The target is a four helix bundle protein from bacteria, and the binder is a nanobody.

Target sequence: MQKFDLEDRTTEFAKRVIRLCKAVPKNSMNNRLIGQVVGSAGSVGANYREANDSLGKKDFVHRLKISRKESKEAIHWLELIAEANPELKTRMNDLFNEAKELRNILSAIIKKVEK

Starting nanobody sequence: EVQLLESGGGLVQAGDSLRLSCAASGRAAQAGATGWFRQAPGKEREFVAAINNIRGSTYYADSVKGRFTISRDNAKNTVYLQMNSLKPEDTAIYYCAAGYIAKYVTYSDEEVYHYWGQGTQVTVSS

Folding the sequences together gives this model.
């Protein structure tokens, strides 16, 4: 089983979101939702990587808070995709849980570093 | 669901050795770091040792350096804590934990370990 640092784990999350989006039926409503969730999922890892390049604790915390915000937004968009496409709900459960875990992991790091 | 399972605890005499095992599954098996923490009766939980699951670097609390060795079997997703020269002061519940270490946090910061086992008792009699 592959071990991930958090950079790799956030990238894998975004890849799984992309794979889900390839299975979503293409219509005007879904196309909007797909664009939003791909953006949010990709931004989790991008901002985490920016935090690793930070110039100090304040900059680090700022970037991590943005990464966490993007994980919360990804949860929102996944909920909307599930509402619009109920046949995909089972496939999406693990992605929901992963996004929530990423949010929680990022929250714990933020809390520790802020003190 | 159980993602970290400790084993190997028991009752031993001072000077004896024990090896603890921590088997990881699910998302815990993908974590970047594994740590051991312990809690003696009436005391706060304290850091014992940690290993970076990717690079293999190891970290130890001062109280166990030279006596304890942490190691990892990548094929089995299992981390071991070899405890030599045990002392009554090592008596505690030993917890395995897994998580992610980021810039500005250290391996002893238990708050960043997201997954925890239920613990295994180690008792060292004098």
């Amino acid at each position: 089983m592959q071990k991930f640092d958090l950079e790799d784990r956030t990238t894998e999350f975004a890849k799984r979101v992309i794979r889900l989006c390839k299975a979503v039926p293409k219509n005007s409503m879904n196309n909007r939702l797909i664009g939003q969730v791909v953006g949010s999922a990709g931004s989790v890892g991008a901002n985490y990587r920016e935090a690793n390049d930070s110039l100090g604790k304040k900059d680090f915390v700022h970037r991590l808070k943005i990464s966490r915000k993007e994980s919360k937004e990804a949860i929102h968009w996944l909920e909307l995709i599930a509402e619009a496409n109920p046949e995909l709900k089972t496939r999406m459960n693990d992605l929901f849980n992963e996004a929530k875990e990423l949010r929680n992991i990022l929250s714990a790091i933020i809390k520790k570093v802020e003190k | 669901e159980v993602q970290l399972l400790e084993s190997g605890g028991g009752l031993v005499q001072a000077g004896d050795s024990l090896r603890l095992s921590c088997a990881a599954s699910g998302r815990a098996a993908q974590a970047g770091a594994t740590g051991w923490f312990r809690q003696a009766p009436g005391k706060e939980r304290e850091f014992v040792a940690a290993i970076n699951n990717i690079r293999g670097s190891t970290y130890y609390a001062d109280s166990v350096k030279g006596r304890f060795t942490i190691s990892r079997d990548n094929a089995k997703n299992t981390v071991y804590l070899q405890m030599n020269s045990l002392k009554p002061e090592d008596t505690a519940i030993y917890y395995c934990a897994a998580g992610y270490i980021a810039k500005y946090v250290t391996y002893s910061d238990e708050e960043v370990y997201h997954y925890w086992g239920q613990g295994t008792q180690v008792t060292v009699s004098s």

No binding effect described here was measured; the structures and the outcomes alike are computed predictions.

## Round 1: Tyr100Glu

What does Tyr100Glu, in the nanobody's CDR3, do to its affinity for the target? There is no discernible effect on predicted affinity, so the starting design remains the parent. (Residues are counted straight along each chain, not by an antibody scheme.) Tyr100 lies against the target's Asp5, Leu6, Arg9 and Ile105 and hydrogen-bonds to Arg9. Glu100 keeps only Ile105 from that packing, but forms a salt bridge with Arg9. Perhaps the new charge pairing makes up for the lost surface.

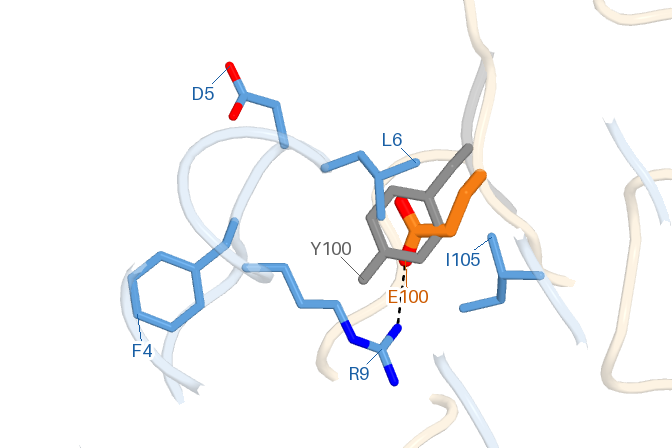
Tyr100Glu beside the target's Asp5, Leu6, Arg9 and Ile105, with the old side chain in gray, the new one in orange and the target's residues in blue. Throughout, dashed lines are the polar contacts of just the one model drawn; a bond that most other predictions lack is treated as absent in the text.

## Round 2: Asn53Gln

What is the binding outcome of Asn53Gln, in CDR2? A predicted improvement, and this design becomes the parent. Asn53 rests against the target's Lys3, and so does Gln53. The substitution keeps the amide and adds one carbon of reach, which may suit the long lysine. Yet the contact list hardly changes here, and Arg27 of the nanobody loses its salt bridges to the target's Asp94 and Glu101, so the contacts don't fully explain the gain.

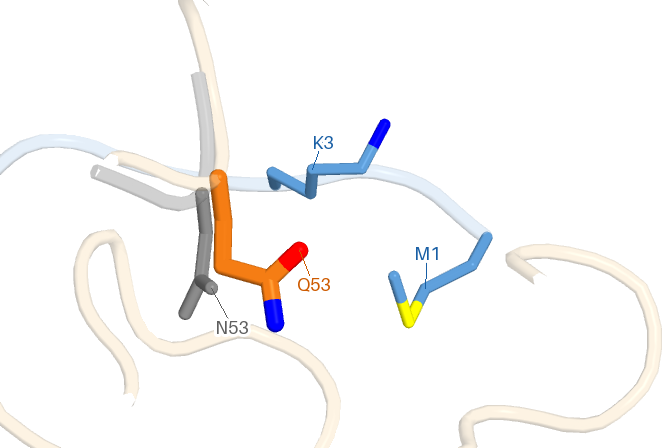
Asn53Gln next to the target's Met1 and Lys3.

## Round 3: Lys103Arg

Does Lys103Arg, in CDR3, compromise binding relative to the parent? No, it is predicted to match it, and the parent stays. Lys103 hydrogen-bonds to the target's Ser54 and to the backbone of Asn52 and Ser54, while lying along Asn52 and Phe60. Arg103 keeps every one of those hydrogen bonds and the Phe60 contact, losing only the packing against Asn52. Both side chains are long and positively charged, which probably explains why they are interchangeable here.

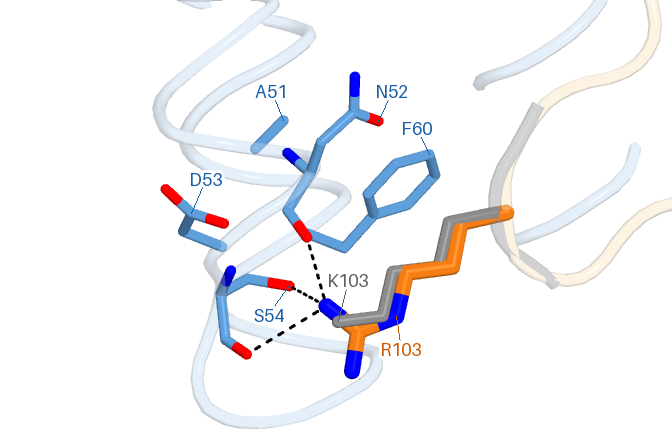
Lys103Arg among the target's Asn52, Ser54 and Phe60.

## Round 4: Tyr100Phe + Tyr104Phe

How does Tyr100Phe + Tyr104Phe, a double substitution in CDR3, affect affinity? Predicted affinity decreases by a large margin, and the parent stands. Phe104 still covers the target's Gly56, Lys57, Phe60 and Val113, just as Tyr104 does. Phe100 keeps Asp5, Leu6 and Ile105 but loses the packing and hydrogen bond to Arg9. Leaving that arginine without a polar partner is a plausible cost. Still, the whole pose shifts and the two changes arrive together, so neither can be blamed alone.

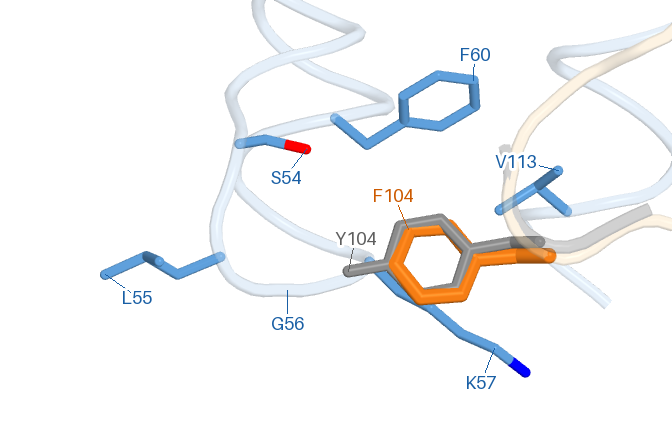
Tyr104Phe, one half of the pair, near the target's Gly56, Lys57, Phe60 and Val113.

## Round 5: Ala102Leu + Tyr115Asn

What is the binding outcome of Ala102Leu + Tyr115Asn, both in CDR3? A large predicted reduction, so the parent is kept. Leu102 still meets the target's Ile109, as Ala102 does. Asn115 loses all that Tyr115 holds: hydrogen bonds to Arg9 and Glu101, and packing against Glu101. But the pose also moves, and the bulkier leucine could be part of the reason. The contacts cannot divide the blame.

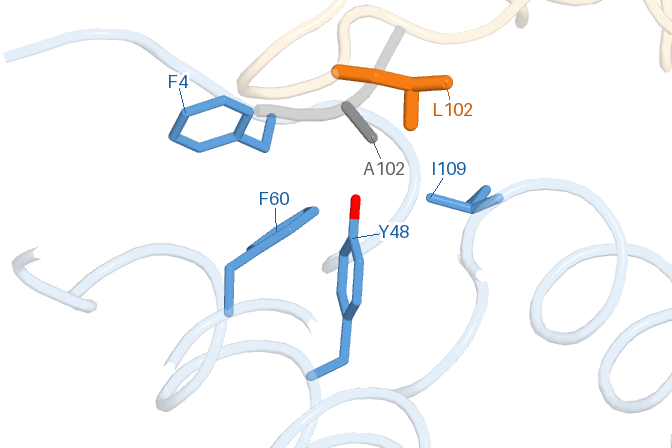
Ala102Leu, one half of the pair, by the target's Ile109 and Phe60.

## Round 6: Gln30Ser + Val105Thr

Does Gln30Ser in CDR1, joined by Val105Thr in CDR3, compromise binding relative to the parent? No, the pair is a predicted improvement and becomes the parent. Ser30 keeps the backbone-to-backbone hydrogen bond with the target's Phe4, which doesn't depend on the side chain. Val105 rests on Lys112; Thr105 touches Lys112 and Val113 only lightly. Threonine is close to valine in size but more polar, which may sit better beside a lysine. How the credit splits between the two remains unknown.

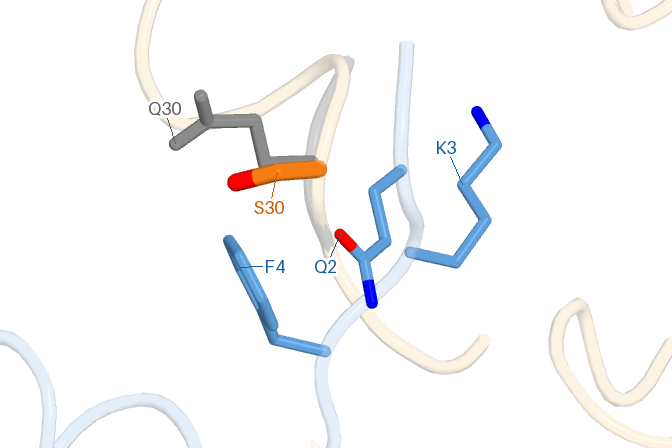
Gln30Ser, one half of the pair, near the target's Lys3 and Phe4.

## Round 7: Asp109Met

What happens to affinity with Asp109Met, in CDR3? Predicted affinity falls far below the parent's, and the parent holds. Asp109 lies against the target's Lys112 and forms a salt bridge with it. Methionine has similar reach but no charge, so it cannot replace that bridge, a likely reason for the drop. The model cannot place this variant reliably, so its new contacts are not worth reading.

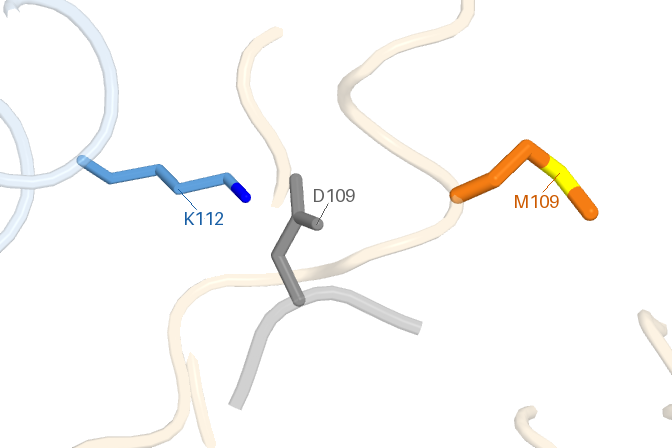
Asp109Met, laid onto the earlier design's pose, facing the target's Lys112.

## Round 8: Thr105Ser

What is the binding outcome of Thr105Ser, in CDR3? A large predicted reduction, and the parent is unchanged. Thr105 makes only light contact with the target's Lys112 and Val113; Ser105 makes no lasting contact at all. The substitution keeps the hydroxyl and removes a methyl group, so that small patch of bulk may matter. A backbone hydrogen bond between the nanobody's Gly32 and the target's Phe4 also disappears. Even so, such modest contacts don't account for so steep a fall.

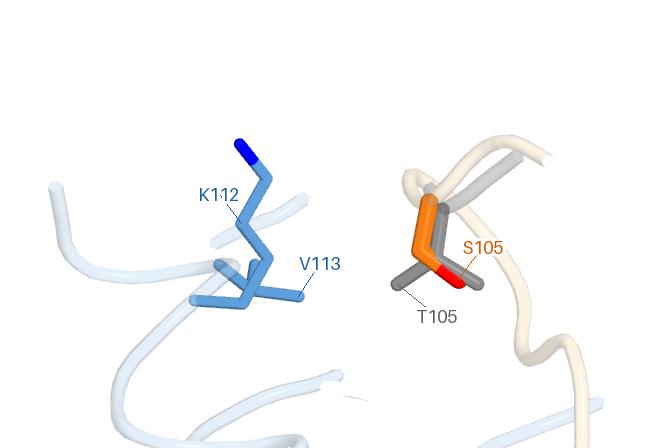
Thr105Ser near the target's Lys112 and Val113.

## Round 9: Tyr115Val

Does Tyr115Val, in CDR3, compromise binding relative to the parent? No, it is predicted to match it, and the parent stays in place. Tyr115 hydrogen-bonds to the target's Arg9 and Glu101; Val115 has no side-chain polar group and only grazes Glu101. On paper that is a real loss. However, the nanobody's His114 now hydrogen-bonds to Glu101, and Thr105 and Val112 settle against Lys112, which may offset it.

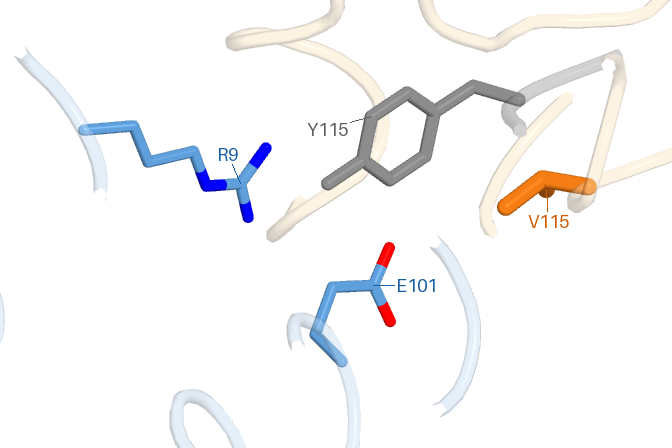
Tyr115Val facing the target's Arg9 and Glu101.

## Round 10: Ser30Arg

How does Ser30Arg, in CDR1, change affinity for the target? There is no discernible effect on predicted affinity, so the parent carries on. Ser30 contributes its backbone hydrogen bond with the target's Phe4. Arg30 keeps that bond and lays its longer side chain against Met1. The extra contact seems to add little, perhaps because it involves no charge partner.

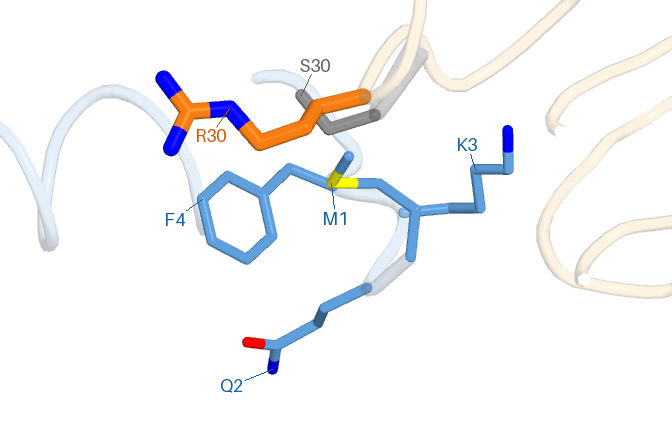
Ser30Arg near the target's Met1 and Phe4.

## Round 11: Ala29Glu + Ser30Glu

What is the binding outcome of Ala29Glu + Ser30Glu, neighbors in CDR1? No meaningful shift is predicted, and the parent remains. Glu29 keeps the backbone hydrogen bond to the target's Lys3 and adds contact with Met1. Glu30 keeps its backbone bond with Phe4 and now leans on that residue too. Meanwhile the nanobody's Arg27 loses its salt bridge with Asp94 and its packing on Glu98. Gains and losses may simply cancel.

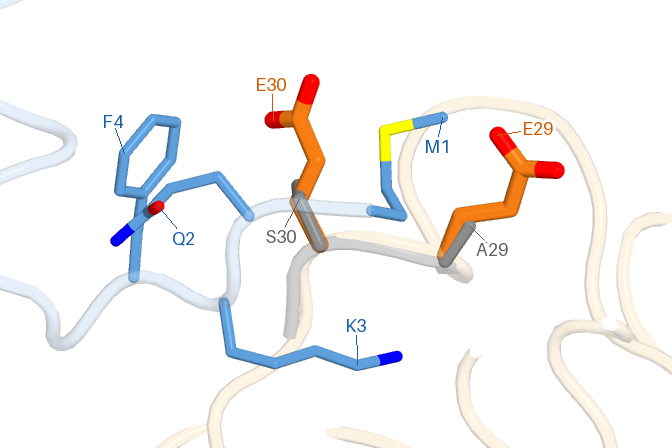
Ala29Glu and Ser30Glu around the target's Met1, Lys3 and Phe4.

## Round 12: Lys103Ser

Does Lys103Ser, in CDR3, compromise binding relative to the parent? Yes, it is predicted to be plainly worse, and the parent is retained. Ser103 still meets the target's Phe60 but gives up the hydrogen bonds to Asn52 and Ser54 and the packing on Asn52. Serine is polar, but probably too short to reach what lysine reaches; arginine, which is long enough, held its own in round 3.

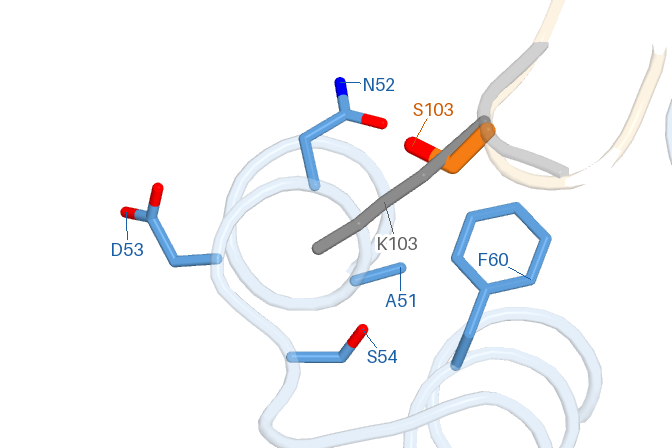
Lys103Ser among the target's Asn52, Ser54 and Phe60.

## Round 13: Ser30Glu

What does Ser30Glu, now without a change at 29, do to affinity? There is no discernible effect on predicted affinity, and the parent persists. Glu30 keeps the backbone hydrogen bond with the target's Phe4 and gains contact with Met1, while Arg27 again loses its contacts with Asp94 and Glu98. Serine, arginine and glutamate all keep that backbone bond, which may be why this position is so forgiving.

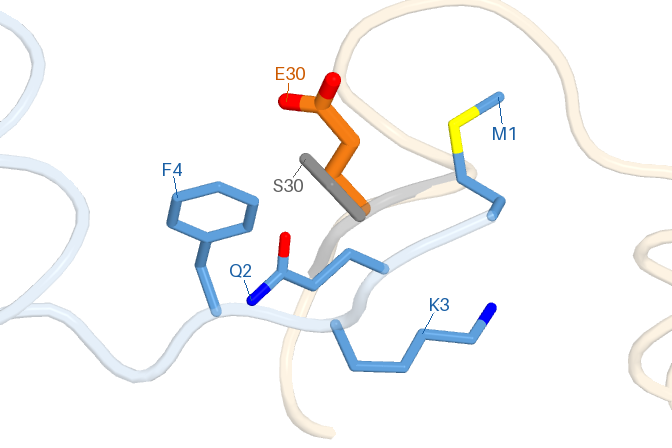
Ser30Glu near the target's Met1 and Phe4.

## Round 14: Gly32Glu

What is the binding outcome of Gly32Glu, in CDR1? A predicted improvement, and this design becomes the parent. Gly32 offers only its backbone, hydrogen-bonded to that of the target's Phe4. Glu32 keeps the bond and adds a side chain that rests against Asp5. More contact may help, but two acidic groups side by side are not an obvious attraction, so the contacts leave the gain partly unexplained.

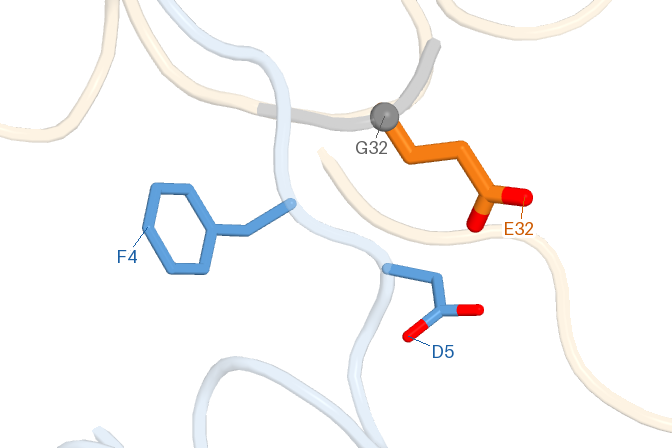
Gly32Glu beside the target's Phe4 and Asp5.

## Round 15: Arg27Gln

Does Arg27Gln, in CDR1, compromise binding relative to the parent? No, it is predicted to match it, and the parent stays. Arg27 forms a salt bridge with the target's Glu98 but also sits close to Arg9, which carries the same charge. Gln27 gives up the bridge, escapes the repulsion and still lies against Arg9. Those two effects may balance.

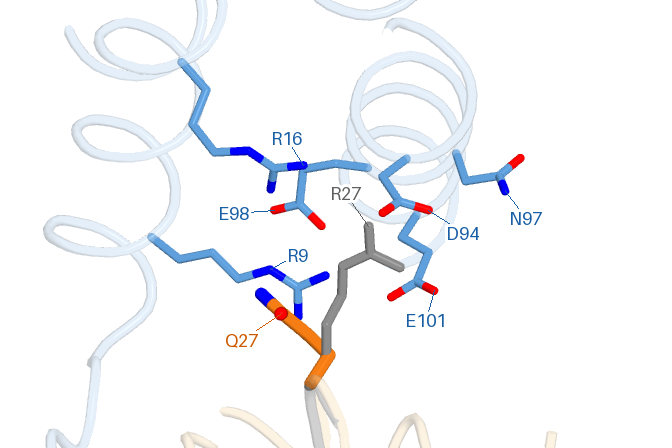
Arg27Gln near the target's Arg9 and Glu98.

## Round 16: Tyr104Ile + Tyr115Thr

How does Tyr104Ile + Tyr115Thr, a CDR3 pair, affect affinity? Predicted affinity decreases sharply, and the parent stands. Tyr104 covers the target's Gly56, Lys57, Phe60 and Val113; Tyr115 bonds to Arg9 and Glu101. The variant has no trustworthy placement, so its contacts can't be read. Losing the aromatic ring at 104 is a reasonable suspect, since position 115 tolerated valine, but this pair alone doesn't prove it.

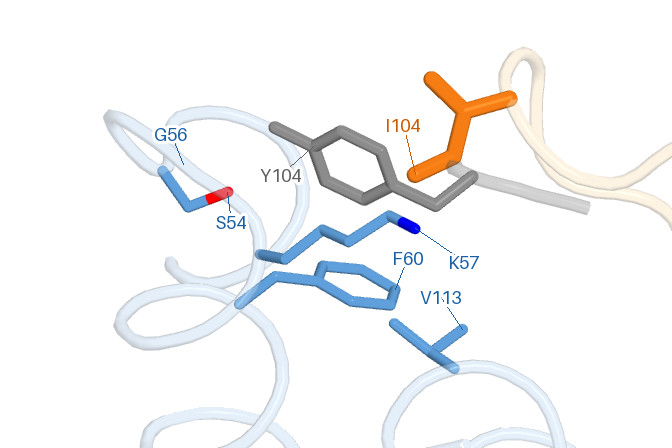
Tyr104Ile, one half of the pair, laid onto the earlier design's pose by the target's Lys57, Phe60 and Val113.

## Round 17: Tyr104Ser

What is the binding outcome of Tyr104Ser by itself? A large predicted reduction, and the parent is kept. Ser104 has no steady contact with the target, so everything Tyr104 covers is exposed. Next to it, Lys103 loses its contacts with Asn52. The likely reason is size: serine cannot fill the space of an aromatic ring.

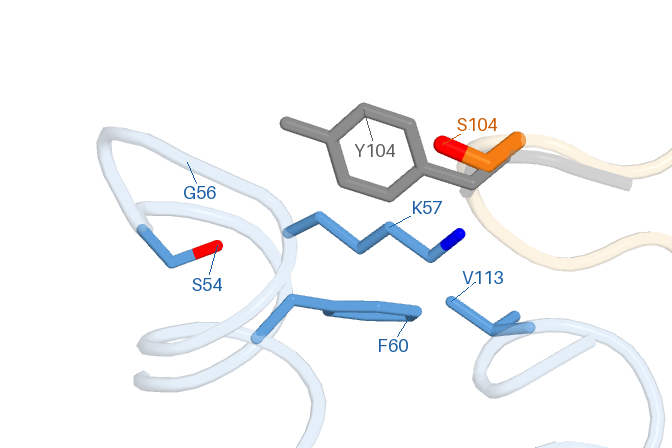
Tyr104Ser near the target's Gly56, Lys57, Phe60 and Val113.

## Where the rounds lead

Which design is best overall? The parent from round 14, which carries Asn53Gln, Gln30Ser, Val105Thr and Gly32Glu and is predicted to bind far better than the start.

Final nanobody sequence: EVQLLESGGGLVQAGDSLRLSCAASGRAASAEATGWFRQAPGKEREFVAAINQIRGSTYYADSVKGRFTISRDNAKNTVYLQMNSLKPEDTAIYYCAAGYIAKYTTYSDEEVYHYWGQGTQVTVSS

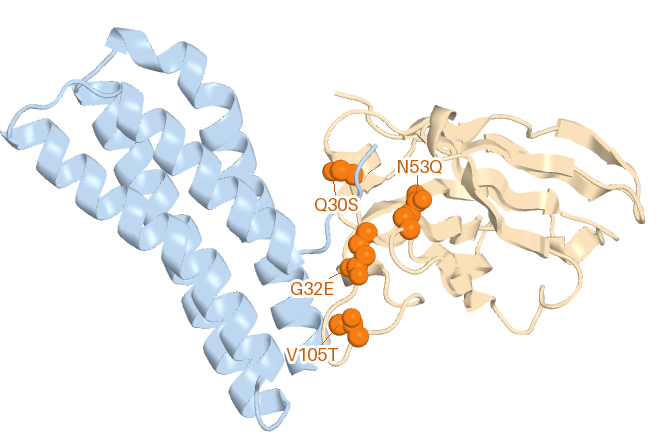
The whole final complex, with the target in pale blue, the nanobody in pale orange and the side chains that differ from the start as orange spheres.

## What this target wants from a binder

So what do the predictions favor? Above all, a CDR3 that keeps its anchors. Position 104 wants a large aromatic side chain over Lys57, Phe60 and Val113: serine alone fails badly in the model. Position 109 favors an acid facing Lys112, though only methionine was tried instead. Position 103 wants a long, basic side chain for Asn52 and Ser54; lysine and arginine serve equally, serine does not.

At 100, tyrosine and glutamate both give Arg9 a polar partner. Phenylalanine doesn't, but it was tried only alongside a change at 104. At 105, threonine is favored over serine; its advantage over valine is less certain, because that swap came with another.

In CDR1 and CDR2, glutamate at 32 and glutamine at 53 are favored. Positions 27 and 30 are tolerant, as is 115 toward valine, so they are places to adjust other properties rather than to seek affinity. What to avoid is trimming 103 or 104 down to serine, or removing the charge at 109.